# Designing a nanobody against an ABM domain-containing protein

The target was an ABM domain-containing protein from Bacteroidota: MYYPLIAKWTILPGNEVKAATALTKLAQDVNEKEPGTLLYMVHVPNFDEKSLPTPPSGEVIFWEIYENQDAFFKHLNGPIFKEFVKTYGSLFLSDFSNPPQVFMITEVLTQIEGFSRKAF

The starting nanobody, numbered sequentially along its chain, was: QVQLVESGGGVVQPGRSLRLSCAASGFIDDIYAMGWYRQAPGKQRELVARIFTSNGVTNYADSVKGRFTISRDNSKNTMYLQMNSLKPEDTAVYYCAALLLGDGGRFDAYWGQGTQVTVSS

All structures and binding changes were computed predictions, not measurements.

## The binding loops along the target's helices

Step 1 introduced G104I and F107H, and the predicted complex was less stable. In the parent sequence, the backbone of CDR3's G104 hydrogen-bonded to target N77, and F107 rested against target V102. The variant could not be placed reliably, but isoleucine may have restricted the loop, or polar histidine suited valine poorly.

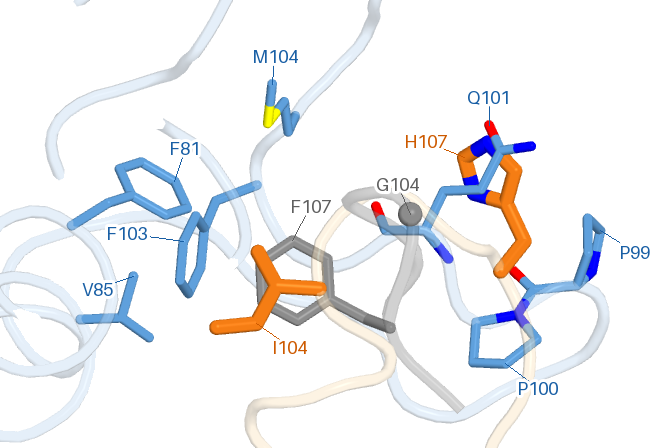
F107H and G104I are overlaid on the parent pose, with old side chains gray, new ones orange and target residues, including F81, V85 and M104, blue. Each close-up shows one of several predicted models, with close polar atoms joined by dashes; the text goes by what most predictions agree on, which may be fewer bonds.

In step 2, predicted affinity following Y32V, L99M and F107E turned out lower. CDR1's Y32 had lain against target V85 and K86, and CDR3's L99 against target F96. No dependable arrangement emerged; replacing F107's ring with a charge beside target V102 was one plausible cost.

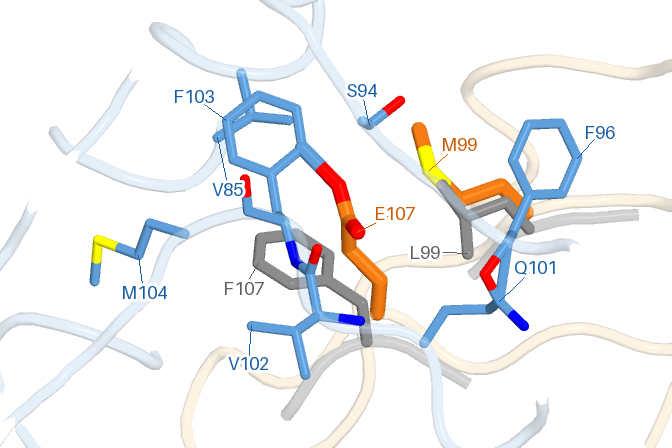
F107E and L99M are shown with target F96, V102 and M104.

After Y32F and G105N in step 3, the expected affinity was lower. Binder position 32 lost its hydroxyl, while CDR3's G105, which had only grazed target L76, gained a polar side chain. The new placement was uncertain, and the old contacts offered no clear explanation.

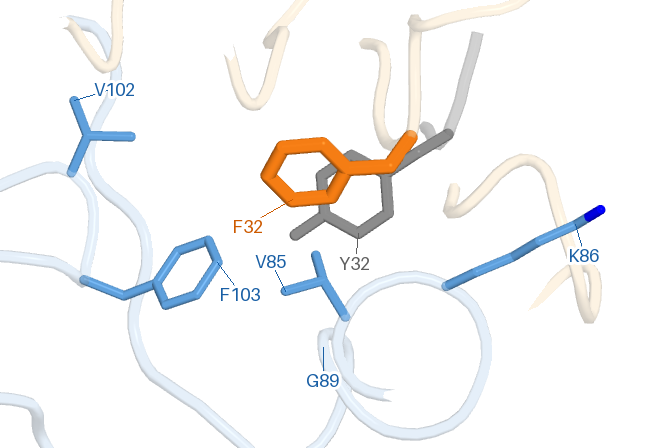
Y32F appears beside target V85, K86 and G89.

Step 4's variant, S54G with D103L, seemed about as strong a binder when modelled. CDR2's position 54 still hydrogen-bonded to the target K86 backbone, using glycine's own backbone. CDR3's D103 had skimmed target N77 and K82, whereas leucine met target F73. The binder shifted, its D30 forming a salt bridge with target K82 while its G104 lost the bond to target N77. Gains and losses perhaps cancelled, and the parent sequence was kept.

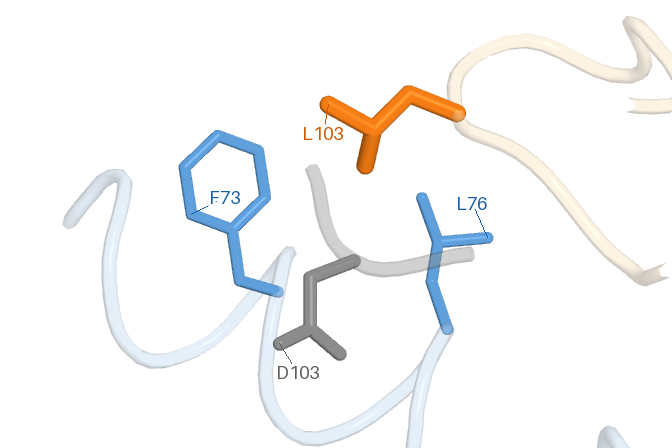
D103L appears with target F73 and L76, the old binder overlaid on the new pose.

In step 5, the sequence containing F52Y and G105L was predicted to bind more loosely. CDR2's F52 had leaned on target S90. With no trustworthy placement, crowding by the new leucine near target L76 remained only a possibility.

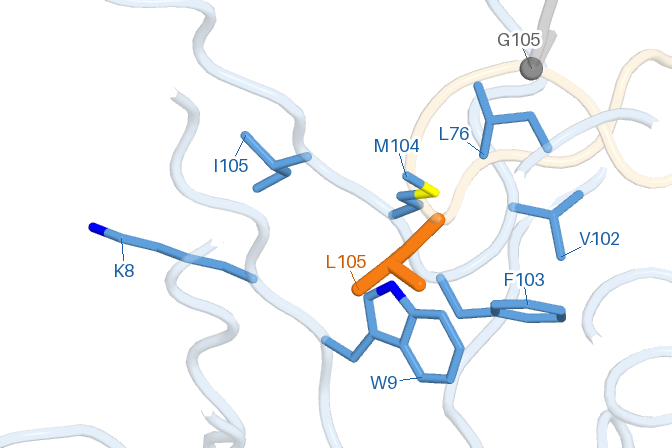
G105L is overlaid on the parent pose near target L76 and M104.

Step 6's F52Y, D103E and A109W likely disfavored complex formation, according to the prediction. CDR3's A109 had only brushed target P100. All three side chains grew, but the variant's position was unresolved, leaving the cause unclear.

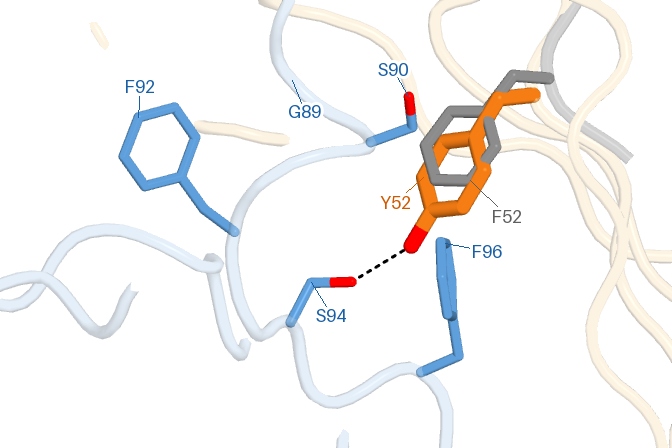
F52Y is shown with target S90, S94 and F96.

## CDR3 and target F73, F96 and P100

Step 7 introduced G104L and A109W, and the predicted complex was more stable. Binder L104 kept the backbone bond to target N77 and added contact with target F73, while binder W109 lay against target F96 and P100. Both plausibly buried hydrophobic surface that glycine and alanine could hardly reach, though neither was tested alone.

Elsewhere, binder Y32 settled against target G89 and hydrogen-bonded to the backbones of G89 and S90. Binder R50 lost its bond to target S94, and binder V57 left target S90. This variant became the parent sequence.

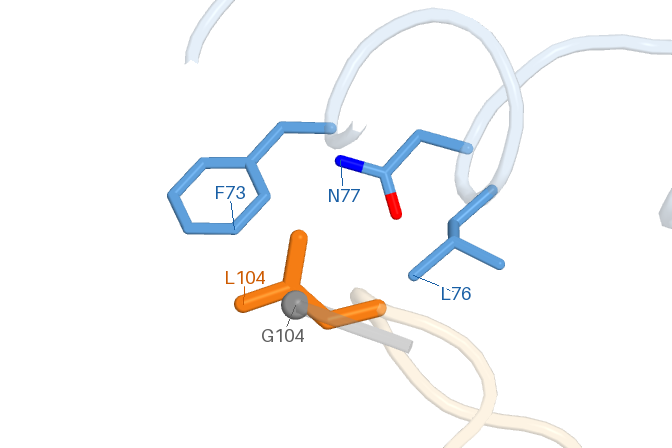
G104L appears with target F73, L76 and N77.

In step 8, predicted affinity following R50I and D103L turned out far lower. CDR2's R50 had lain along target F96, and binder D103 now had a salt bridge with target K82 to lose. No reliable complex emerged, but that bridge might explain why D103L was tolerated in step 4's pairing and not here.

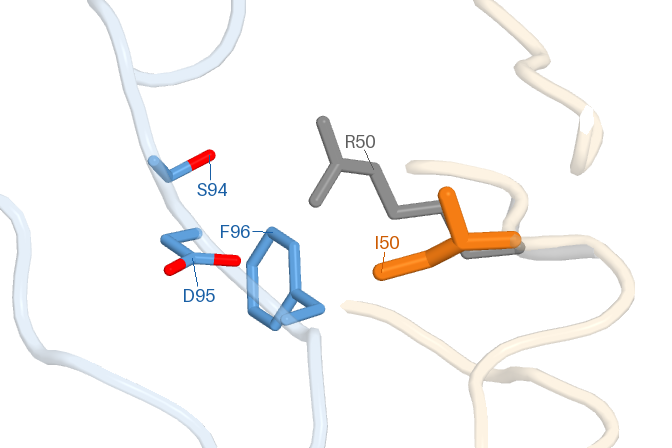
R50I is overlaid on the parent pose beside target S94, D95 and F96.

After Y32F and L104V in step 9, the expected affinity was much lower, and the binder's placement was doubtful. Phenylalanine lacked the hydroxyl with which Y32 could bond to target G89 and S90. Valine, shorter than leucine and branched near the backbone like step 1's isoleucine, may have fitted target F73 poorly.

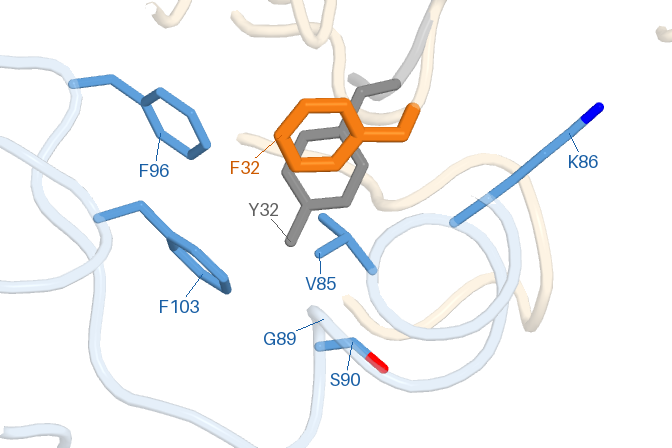
Y32F is shown with target V85, G89, S90 and F96.

Step 10's variant, G102R with G105R, seemed a far weaker binder when modelled. These CDR3 glycines had made glancing contacts, G102 with target K82 and G105 with target L76, F81 and M104. The new geometry was uncertain, but bulky cations probably suited neither a lysine neighbor nor a hydrophobic patch.

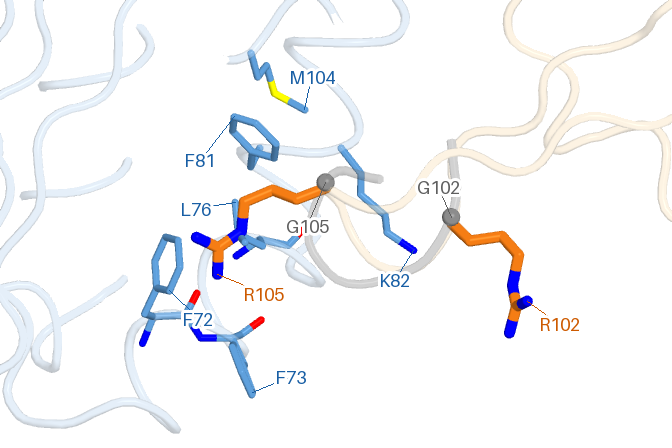
G105R and G102R are overlaid on the parent pose near target L76, F81 and K82.

## The surface around target K86, S90 and F96

In step 11, the sequence containing F52T and D103L was predicted to bind much more loosely. Binder F52 had spanned target S90 and F96, which small threonine was unlikely to manage, and leucine could not keep the salt bridge to target K82. Without a dependable structure, either loss could have mattered.

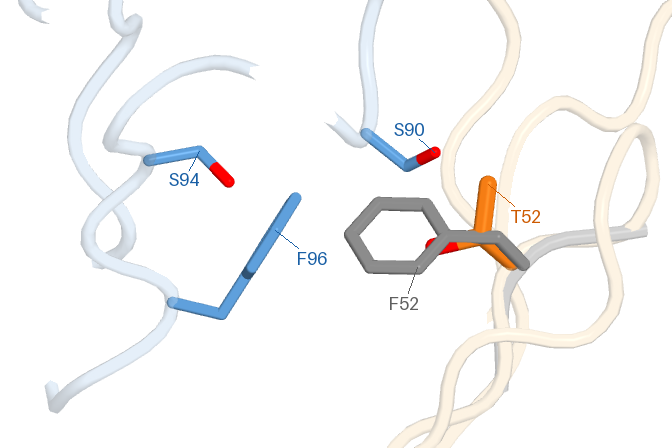
F52T is overlaid on the parent pose beside target S90, S94 and F96.

Step 12's S54G and D103E were predicted to disfavor complex formation strongly. Binder S54 had bonded to the target K86 backbone. The variant had no settled placement; since S54G had been tolerated in step 4, glutamate's extra length may have disturbed the bridge to target K82, although the parent sequence had changed since then.

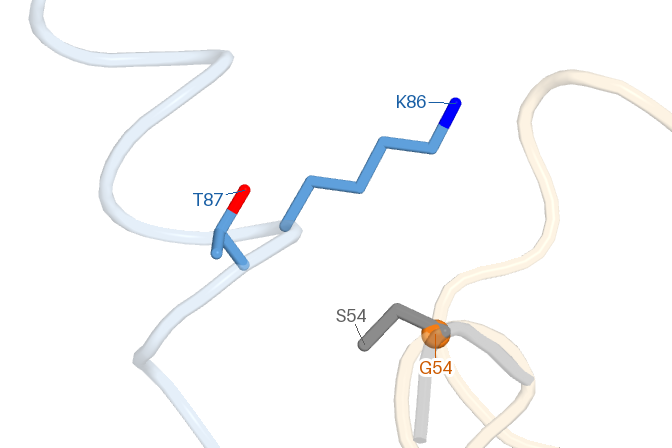
S54G is overlaid on the parent pose near target K86 and T87.

Step 13 introduced L99E and F107L, and the predicted complex was far less stable. Binder L99 had touched target F96, while F107 covered target V85, V102 and F103. New contacts could not be assigned, but as in step 2, adding charge and removing a ring probably clashed with this surface's nonpolar character.

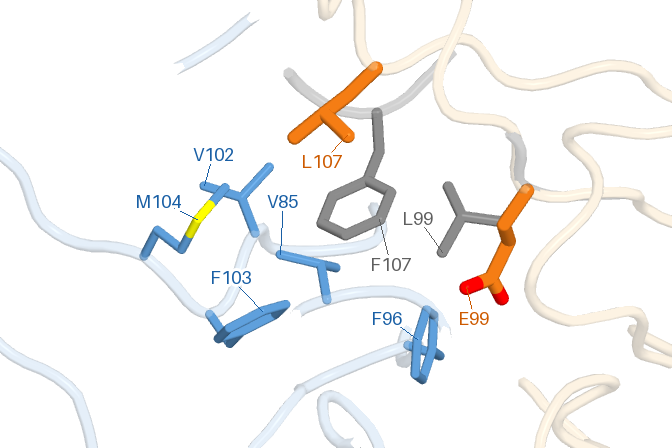
F107L and L99E are overlaid on the parent pose with target V85, F96 and V102.

In step 14, predicted affinity following A33L, F52Y and T53V turned out far higher. CDR1's A33 had lacked a steady contact, whereas leucine reached target F96. Binder Y52 stayed against target S90 but left F96, and CDR2's position 53 had no consistent partner before or after.

Binder N55 gained a bond to the target T87 backbone, V57 returned to target S90, and L99 reached target P100, while Y32 lost its links to target G89 and S90. Leucine against an aromatic ring plausibly helped, but no mutation was isolated, and F52Y had also appeared in two weaker variants. All three were carried into the new parent sequence.

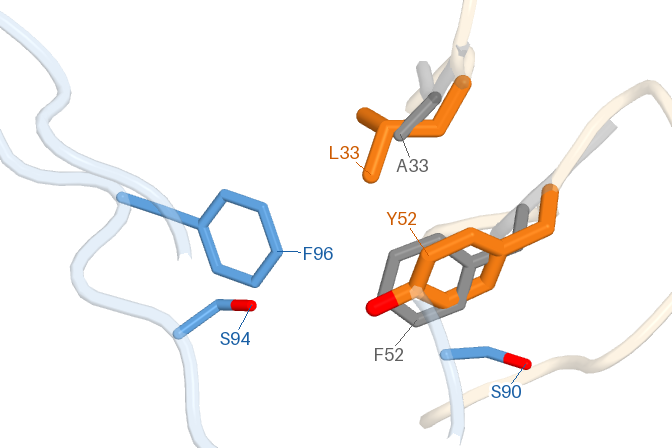
F52Y and A33L appear with target S90, S94 and F96.

## CDR3 beside target L76 and M104

After D103E and G105V in step 15, the expected affinity was much lower. Binder D103 had by now been hydrogen-bonding to target N77, which glutamate scarcely reached. V105 gained contact with target L76 and F81, but binder L99 left target P100 and W109 lost a bond to the target S97 backbone. The local gain may have displaced the rest of CDR3.

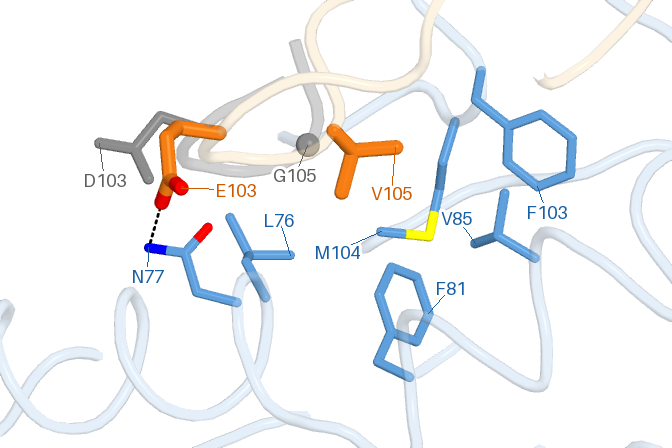
G105V and D103E are shown with target L76, N77 and F81.

Step 16's variant, G105S with F107M, seemed a far weaker binder when modelled. Serine met target F73, where glycine had skimmed target L76 and M104. Methionine kept F107's contacts with target V102 and M104 but missed P100.

Binder framework residues gained contacts, Y37 and L47 with target F96 and R45 with target N98. However, binder L99 left target F96 and P100, and N55 lost its bond to target T87. The framework gains apparently could not replace these loop contacts.

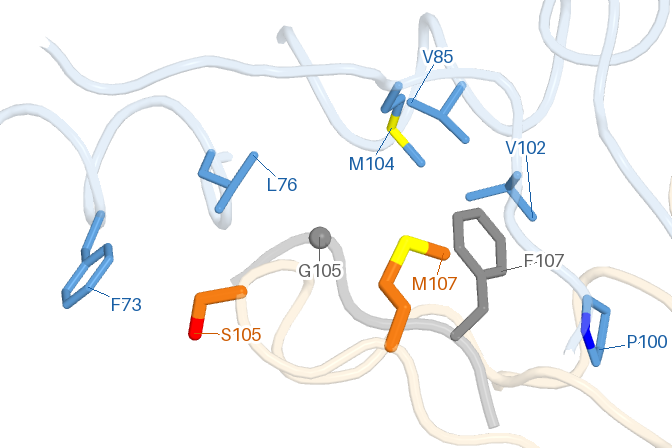
F107M and G105S appear with target F73, P100, V102 and M104.

## The whole interface

The best design came from step 14, carried A33L, F52Y, T53V, G104L and A109W, and was predicted to bind far better than the start: QVQLVESGGGVVQPGRSLRLSCAASGFIDDIYLMGWYRQAPGKQRELVARIYVSNGVTNYADSVKGRFTISRDNSKNTMYLQMNSLKPEDTAVYYCAALLLGDLGRFDWYWGQGTQVTVSS

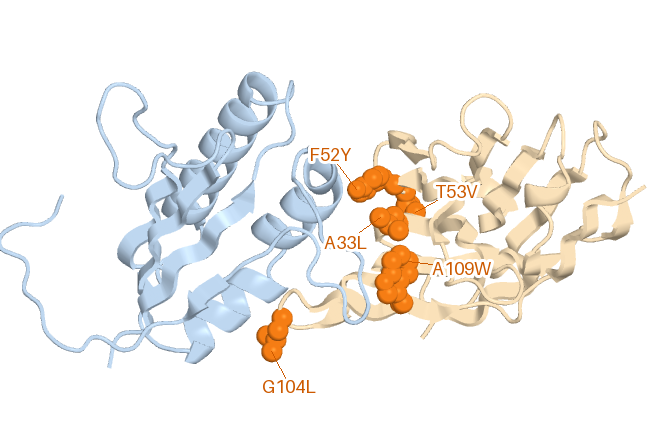
The final complex is shown with the target pale blue, the binder pale orange and the mutated side chains as orange spheres.

The predictions favored hydrophobic coverage of target F96 and P100 by binder L99 and W109, with L33 and R50 also against F96. They favored leucine at binder position 104 against target F73, and aromatic rings at 107 against target V102 and M104, at 32 against target V85 and K86, and at 52 against target S90. Short polar side chains completed the interface, with binder D103 bonding to target N77 and N55 to target T87 and S90.

The predictions disfavored variants with acidic residues at binder positions 99 or 107, valine or isoleucine at 104, glutamate at 103, or replacements of Y32, G102, G105 or F107. Because mutations always came in combination, each of these preferences remained an inference.